Side-chain substitutions in a minibinder against a YceI-like domain protein

The target is a YceI-like domain protein from Actinomycetes, and the sequence shown may be one domain of the full protein.

Target sequence: MEWKIDPAHSSVDFSVRYLVSTIHGRFTGLHGPVQLTDVADGETPELISFDAVFDADSFQTGVQARDHHIKGEEFLDTAAHPEAKVRLVSLAKDVPPKYLMTLELTLHGFTRTVDLVADTAGPVTDAFGVPRVGATATGRLKRSDFGVSAFQGFISDDVEFTVNVQAVPASVPDDQLPPAN

The binder is a helical minibinder of 93 residues, starting from this sequence: SEEAERLADLGVRELEVVARKVANGKKSLPEAFFLSFVSLVLFFIDSDDEEDRAFYAELEGMRGKFSTLEEAKAYARKFLARFFEHLERKARR

Backbone model:
């Protein structure tokens, strides 16, 4: 059964360390189709596949001048690489609701696999009668694997990230979903 | 402090590495160095901190003022030593 990501309730959050502190940020605009198993009423569907994109230009850390520079040629170069892509490579059950997940991430023109641990929730029906499923997946990557290597003596190469997703049936019209921003 | 001086030396080395990667026919080496310098400082700025904003304003006031890479490096070395010492003092408060 085909579902779709709800961008207004989905995000990619990240953190990097600098000196003894942490910088937090996020990307938004995560969208794309999700394939789930067909199941009887009251049963939990399982993930079959997804292919999603998010806007690299949505990058934000709460400091506008910093966000502008990170979107530039020295880092993300979002003018040349405006979209990031994620695709499911493999999924294995751990202890439900936890899953071991491998994604293929394309960011800044580089494509790498990343490993995540996912927790799932739902299905539930929202206040407007729309069925929803959710997942929170956490992983780590090295920004240098994506060509974003500047200032490693100050800013960690390791990036911790969290993907938050809500999905709705693909039949739900987009005008019944809140705007992403 | 010795740590602020060490970080300033490291900063100038890393700024030059980045500058040499991004310099091209549109952007001279001192210009590329300055852009990298702004980027590095911005990672540490708390926009709600008046002293941090003063450091950033001083830095932006130097845009376009360097004719050579060596002028930019010398300024950056002194600036970063003051800046990292300031950050150390903030962390102790």
């Amino acid at each position: 059964m085909e579902w779709k990501i709800d961008p207004a309730h989905s995000s990619v959050d990240f953190s990097v360390r600098y000196l003894v502190s942490t910088i937090h940020g996020r990307f938004t605009g995560l969208h794309g189709p999700v394939q789930l198993t067909d199941v009887a009423d009251g049963e939990t569907p399982e993930l079959i596949s997804f292919d999603a994109v998010f806007d690299a230009d949505s990058f934000q850390t709460g400091v506008q001048a910093r966000d502008h520079h990170i979107k530039g040629e020295e880092f993300l170069d979002t003018a040349a690489h405006p979209e990031a892509k994620v695709r499911l490579v493999s999924l294995a059950k751990d202890v439900p609701p936890k899953y071991l997940m491998t994604l293929e991430l394309t960011l800044h023109g580089f494509t790498r696999t990343v490993d995540l641990v996912a927790d799932t929730a739902g299905p539930v029906t929202d206040a407007f009668g729309v069925p929803r499923v959710g997942a929170t997946a956490t992983g780590r990557l090295k920004r240098s694997d994506f060509g974003v290597s500047a200032f490693q003596g100050f800013i960690s190469d390791d990036v911790e990230f969290t993907v938050n997703v809500q999905a709705v049936p693909a039949s739900v019209p987009d005008d019944q979903l809140p705007p992403a921003n | 402090s010795e740590e602020a001086e060490r970080l300033a030396d490291l900063g100038v080395r890393e700024l030059e590495v980045v500058a040499r990667k991004v310099a091209n026919g549109k952007k001279s080496l001192p210009e590329a160095f300055f852009l990298s310098f702004v980027s590095l400082v911005l990672f540490f700025i708390d926009s709600d901190d008046e002293e941090d904003r003063a450091f950033y304003a001083e830095l932006e006031g130097m845009r376009g003022k360097f004719s050579t890479l060596e002028e930019a490096k010398a300024y950056a070395r002194k600036f970063l030593a003051r800046f990292f010492e300031h950050l150390e003092r903030k962390a102790r408060r």

The site on the target includes a hydrophobic group formed by Tyr18, Leu19 and Ile23, a helix bearing Ala65, Arg66, His69 and Ile70, a loop carrying Glu73, Glu74 and Phe75, and another loop running from Ala150 to Ile155. The binder meets it mainly with its first two helices.

All structures and binding outcomes here are computed, not measured. Each step makes one substitution in the reference, meaning the best design so far.

Step 1. Compare the F43Y variant with the reference: which is predicted to bind the target more tightly?

Prediction: The reference, which is still the starting design. In the binder's second helix, Phe43 lies against target Ile23, Ile70, Phe75 and Ile155, and its backbone hydrogen-bonds to Arg66. The tyrosine variant cannot be placed reliably, so its contacts are unknown. A hydroxyl may be hard to accommodate among these nonpolar neighbours.

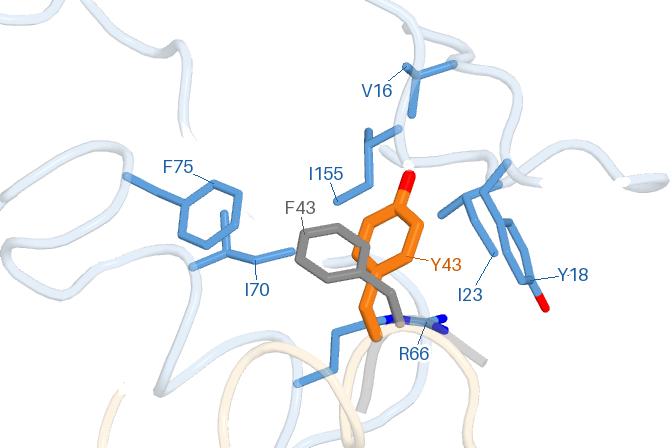
F43Y is shown with the old side chain in gray, the new one in orange and target residues, including Ile23, Ile70, Phe75 and Ile155, in blue. In every panel, a dashed line is a polar contact in that particular model; the description keeps to bonds found in a majority of the models.

Step 2. Is F43I expected to impair binding to the target?

Prediction: No, it improves binding, and Ile43 is carried forward. Isoleucine keeps the backbone bond to target Arg66 and the contact with Ile155, and now meets Tyr18. Elsewhere, binder Val22 settles against target Glu73, and binder Ser39 against target His69. A smaller, branched hydrophobic residue may let the helices seat better than an aromatic ring does.

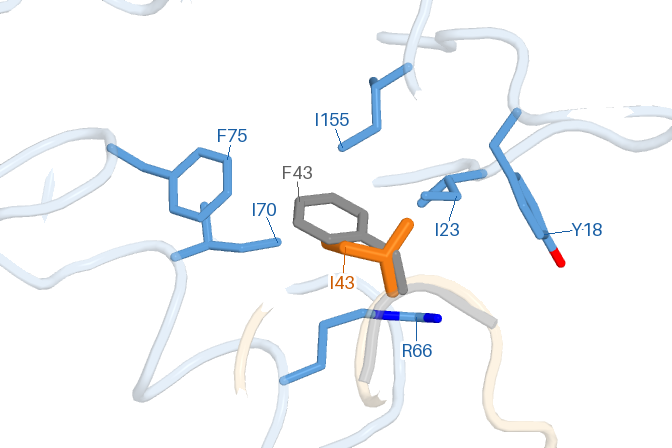
F43I is shown with target Tyr18, Ile23, Arg66, Ile70, Phe75 and Ile155.

Step 3. Does E14N weaken or strengthen the modelled association with the target?

Prediction: It weakens it greatly, so Glu14 stays. From the first helix, this glutamate rests on target Phe151 and Phe154 and hydrogen-bonds to the backbone of Gln152 and Gly153. No dependable bound arrangement emerges with asparagine. Being shorter and uncharged, it probably cannot hold the backbone of that loop in the same way.

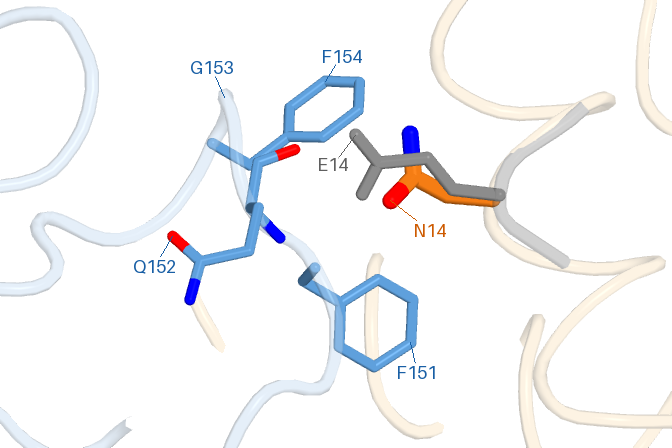
E14N appears beside target Phe151, Gln152, Gly153 and Phe154.

Step 4. Would you expect S39A to make this a better or a worse binder?

Prediction: Neither; it stays comparable, and Ser39 is retained. This second-helix serine hydrogen-bonds to target His69 and Glu74. Alanine keeps only the packing against His69, and the side chain of binder Ser36 also loses its bond to target Glu74. These bonds seem to add little net benefit, perhaps because polar groups must give up water to form them.

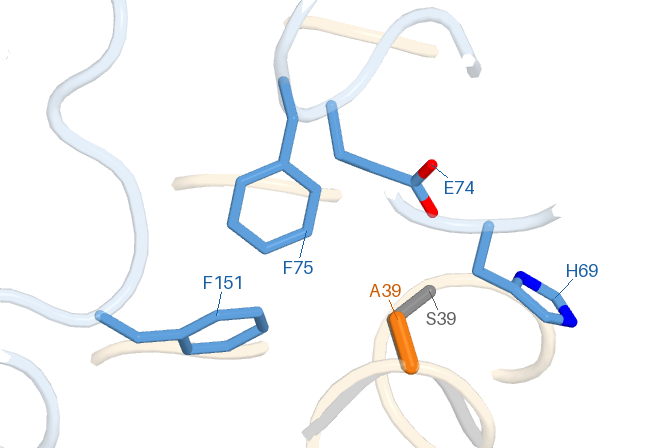
S39A is shown with target His69, Glu74, Phe75 and Phe151.

Step 5. Between the L35F variant and the reference, which is computed to bind more tightly?

Prediction: The L35F variant, which becomes the reference. Leu35, in the binder's second helix, only grazes target His69 and Glu74, whereas phenylalanine packs against them. The salt bridge from binder Lys27 to target Glu73 disappears, but the broad face of the ring plausibly more than compensates.

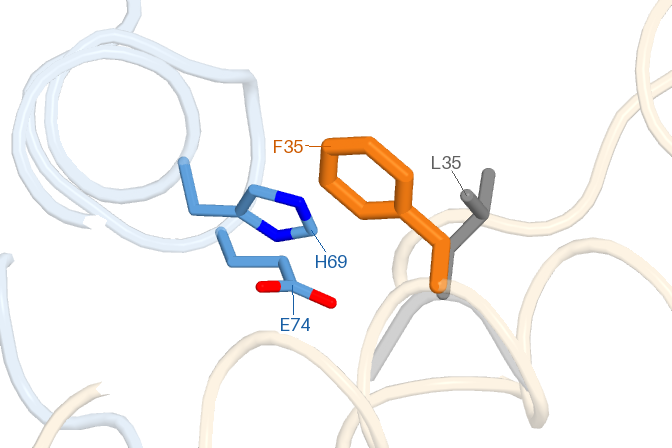
L35F appears beside target His69 and Glu74.

Step 6. Does L40F impair predicted binding?

Prediction: Yes, binding is impaired, and Leu40 stays. Either side chain reaches from the second helix to target Phe151 and Phe154, but with phenylalanine, binder Leu10 loses touch with target Gly153. The extra bulk finds no new partner and may nudge the target loop away from the first helix.

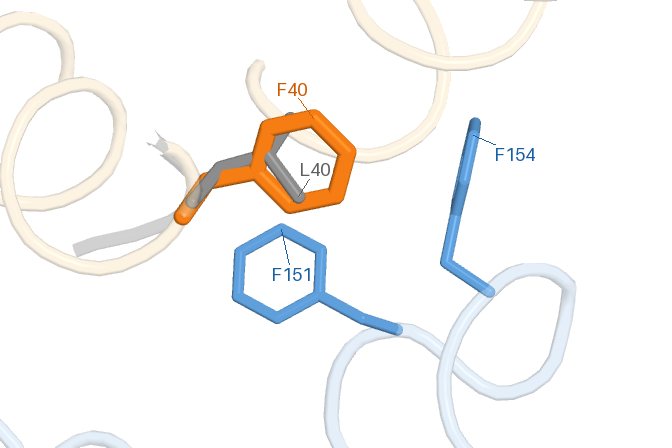
L40F is shown with target Phe151 and Phe154.

Step 7. Is V22L expected to weaken or strengthen the association?

Prediction: It weakens it, so Val22 is kept. Valine in this first-helix position contacts target Glu73, while leucine contacts Glu74 instead. The longer nonpolar side chain may crowd this acidic loop, although the change of partner alone does not establish the cause.

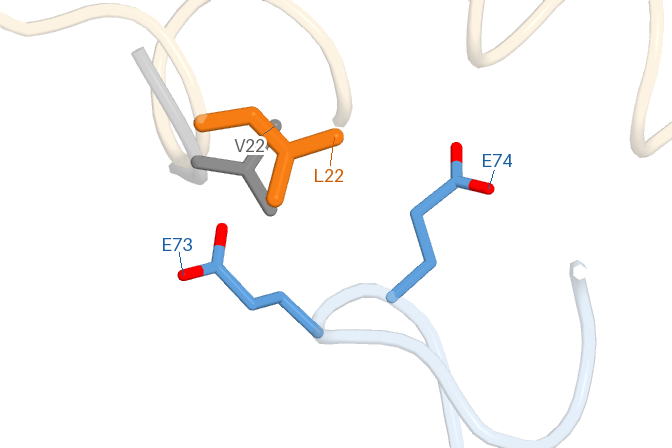
V22L appears beside target Glu73 and Glu74.

Step 8. Does Y56I turn this design into a better or a worse predicted binder?

Prediction: Neither; it stays comparable, and the reference is unchanged. Tyr56, in the binder's third helix, only brushes target Ala65, and isoleucine makes no consistent contact with the target. The position appears too peripheral for this exchange to matter.

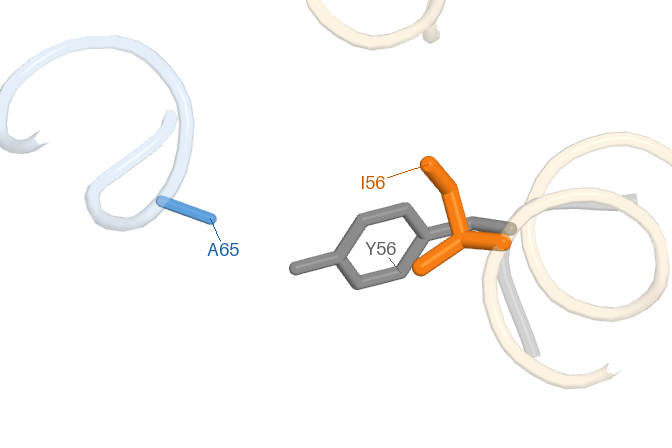
Y56I is shown with target Ala65.

Step 9. Compare the L15I variant with the reference: which has the tighter modelled binding?

Prediction: The L15I variant, by a wide margin, and it becomes the reference. Both residues sit against target Phe151 from the first helix, so the contacts do not explain the gain. Isoleucine branches closer to the backbone than leucine and might fit the ring or the binder's own core differently, but that is conjecture.

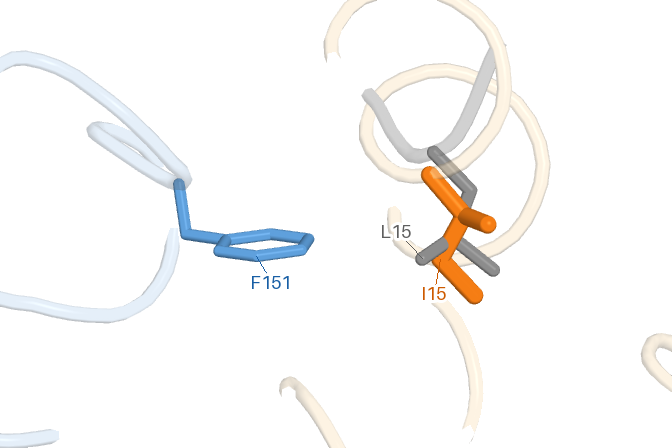
L15I appears beside target Phe151.

Step 10. Is S36W predicted to impair binding?

Prediction: Yes, severely, and Ser36 stays. This second-helix serine hydrogen-bonds to target Glu74 through its side chain and backbone. Tryptophan trades those bonds for packing on target Glu74, Phe75, Ala150 and Phe151. Around it, binder Lys27 gains a salt bridge to target Glu74, and binder Phe35 and Ser39 reach target Phe75. However, binder Val18 parts from target Glu74 and Phe151, and binder Ser39 loses its bond to Glu74. The large ring probably forces a poorer overall fit, despite the new contacts.

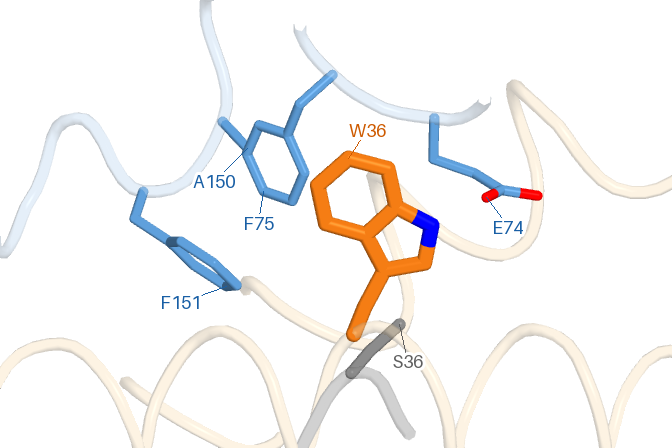
S36W is shown with target Glu74, Phe75, Ala150 and Phe151.

Step 11. Does S39L weaken or strengthen the computed association?

Prediction: It weakens it greatly and is not adopted. Leucine reaches target Ile70, Phe75 and Phe151 but gives up the serine's hydrogen bonds to His69 and Glu74. Target Glu74 also loses its bonds to binder Ser36 and its contact with binder Val18. Since alanine is tolerated here, excess bulk is a likelier cause than the missing hydroxyl.

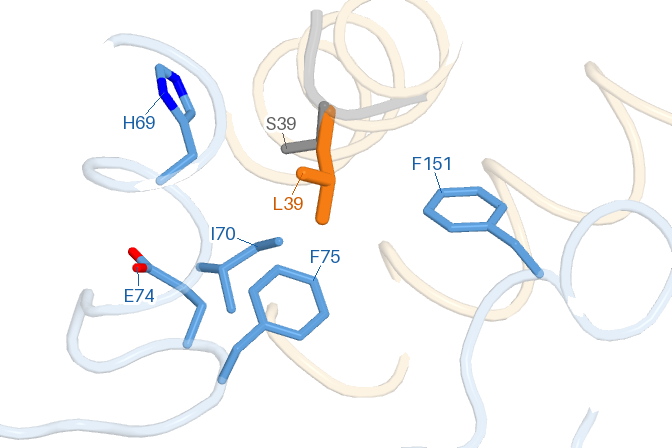
S39L appears among target His69, Ile70, Glu74, Phe75 and Phe151.

Step 12. Would you expect a better or a worse binder from V22S?

Prediction: Neither; it stays comparable, and Val22 remains. In the current reference, the valine lies against target Glu73 and Glu74, which serine hardly reaches. Taken with the leucine result, this suggests that the position tolerates losing bulk more readily than gaining it.

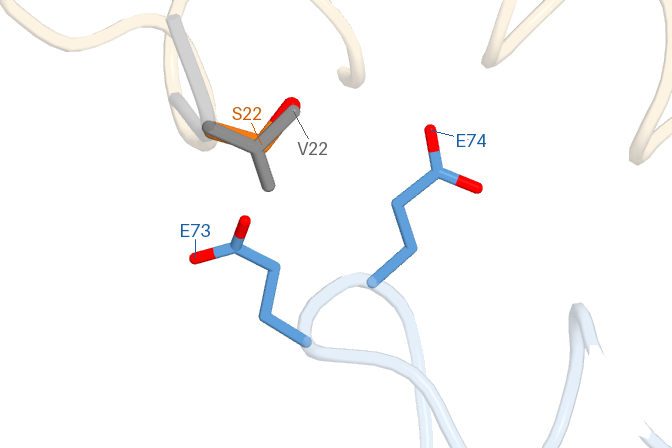
V22S is shown with target Glu73 and Glu74.

Step 13. Set the F35H variant beside the reference: which is predicted to bind more tightly?

Prediction: Neither; they look equivalent, and Phe35 is kept. Histidine preserves the packing on target His69 but not that on Glu74. As histidine matches phenylalanine, and phenylalanine outperforms leucine, the useful feature may be a flat ring against target His69.

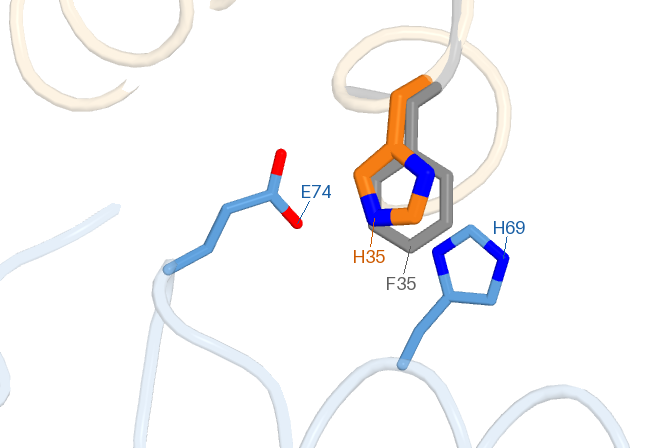
F35H appears beside target His69 and Glu74.

Step 14. Does S39N impair modelled binding?

Prediction: Yes, binding is strongly impaired, so Ser39 stays. Asparagine still touches target His69 and hydrogen-bonds to Glu74, but no longer bonds to His69. Also lost are the bond from binder Glu14 to the backbone of target Gln152, the contact of binder Val18 with target Ala150, and the backbone bond from binder Ser36 to target Glu74. Polar asparagine and nonpolar leucine both fare badly, which points to a size limit.

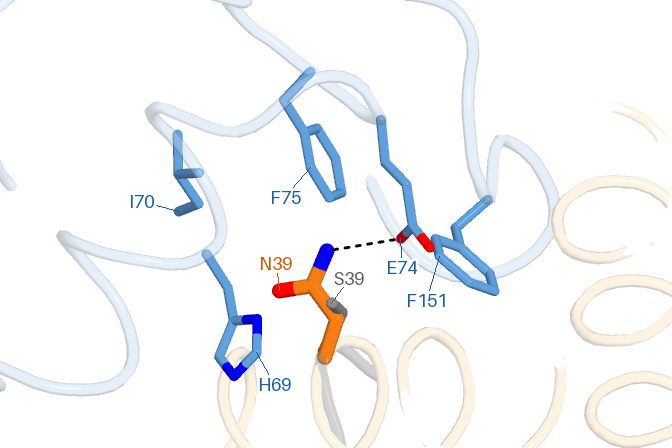
S39N is shown with target His69, Ile70, Glu74, Phe75 and Phe151.

Step 15. Is L42E predicted to weaken or strengthen the association?

Prediction: It weakens it greatly, and Leu42 is retained. From the second helix, leucine covers target Ala65, Arg66 and His69 and makes a backbone bond to Arg66. Glutamate keeps the Ala65 contact and hydrogen-bonds to His69, but lets go of Arg66. Binder Val38 leaves target His69, and binder Ser36 and Ile45 lose their backbone bonds to target Glu74 and Arg66, respectively. Even near an arginine, a carboxylate seems a poor replacement for nonpolar packing.

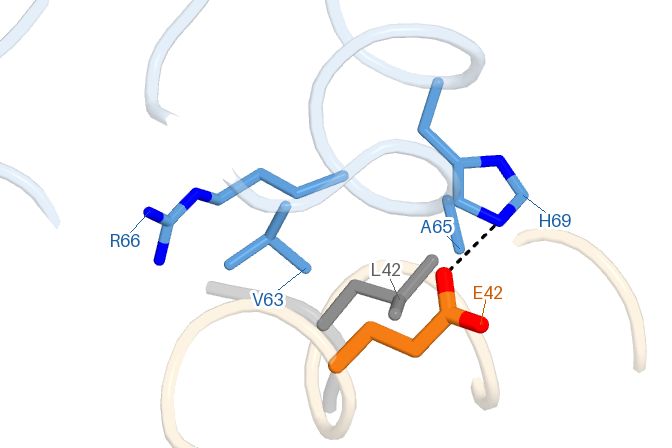
L42E appears among target Val63, Ala65, Arg66 and His69.

Step 16. Can you judge whether V18L makes a better or a worse predicted binder?

Prediction: Neither; it stays comparable, and the binder keeps Val18. Both side chains contact target Glu74, Ala150 and Phe151 from the first helix. Binder Ser39 gains a contact with target Phe151, while binder Ser36 loses its backbone bond to target Glu74. Losing that bond is therefore unlikely to explain, by itself, the large setbacks in earlier steps.

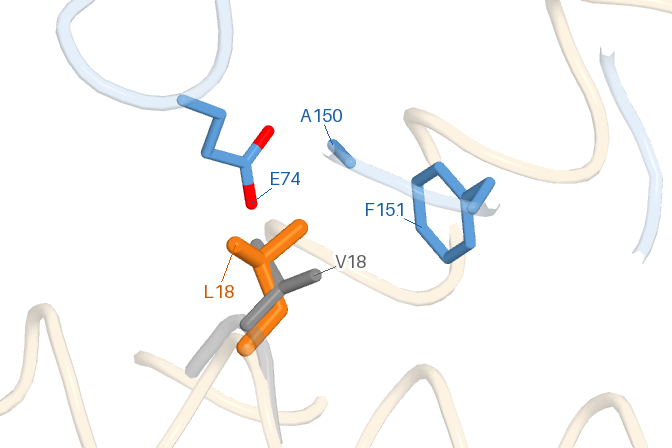
V18L is shown with target Glu74, Ala150 and Phe151.

Step 17. Compare the L7W variant with the reference: which is expected to bind more tightly?

Prediction: Neither; they look equivalent, and Leu7 stays. Near the start of the first helix, tryptophan meets target Leu19 and Phe154, as leucine does. There appears to be room for a large ring here, but no reward for it.

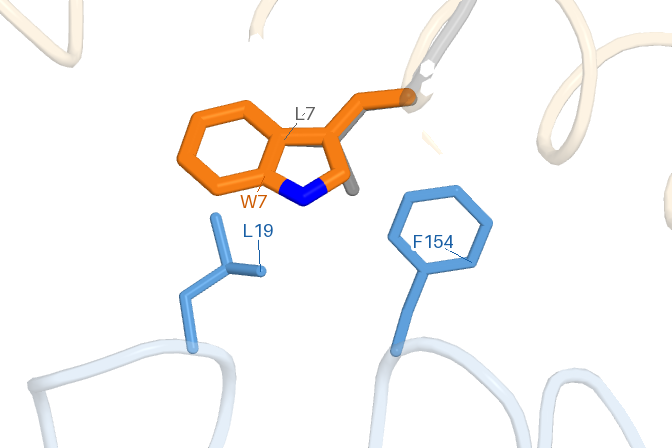
L7W appears beside target Leu19 and Phe154.

Step 18. Does L42H impair computed binding?

Prediction: Yes, severely, so Leu42 remains. Histidine touches target Ala65 and His69 and hydrogen-bonds to the latter, but loses the leucine's hold on Arg66. Binder Ile43 separates from target Tyr18, and the backbone bonds from binder Ser36 to target Glu74 and from binder Ile45 to target Arg66 disappear. As with glutamate, a polar side chain seems to unseat this end of the second helix.

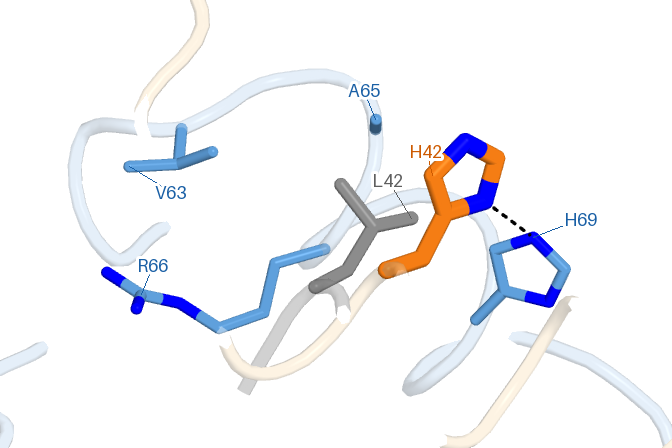
L42H is shown with target Val63, Ala65, Arg66 and His69.

The best design overall is F43I/L35F/L15I. It is predicted to bind far better than the starting design, and its interface is modelled with confidence.

Final sequence: SEEAERLADLGVREIEVVARKVANGKKSLPEAFFFSFVSLVLIFIDSDDEEDRAFYAELEGMRGKFSTLEEAKAYARKFLARFFEHLERKARR

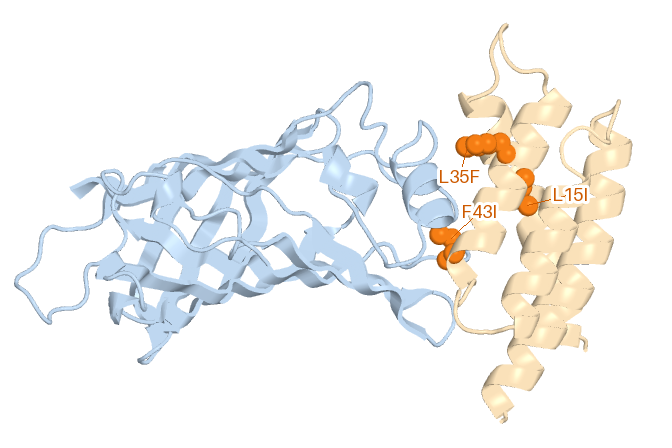
The whole final complex is shown with the target in pale blue, the binder in pale orange and the side chains changed by F43I/L35F/L15I as orange spheres.

The predictions favor a closely fitted, mostly hydrophobic face with a polar anchor. Binder Leu7, Leu10, Ile15, Val18, Leu40, Phe44 and Phe84 gather around target Phe151 and Phe154, while binder Glu14 holds the backbone of the same loop. Isoleucine is preferred to leucine at binder position 15, and to phenylalanine or tyrosine at 43, where it meets target Tyr18, Ile23 and Ile155 in the final design. Along the target helix, the favored binder residues are leucine at 42 and a flat ring at 35. Facing target Glu74, small residues do best: serine at 36, and serine or alanine at 39.

The changes to avoid, according to the predictions, are added bulk at binder positions 36 and 39, polar residues at 42 and asparagine at 14, followed by phenylalanine at 40 and leucine at 22. Binder positions 7, 18 and 56 accept the alternatives tried with little change in predicted binding.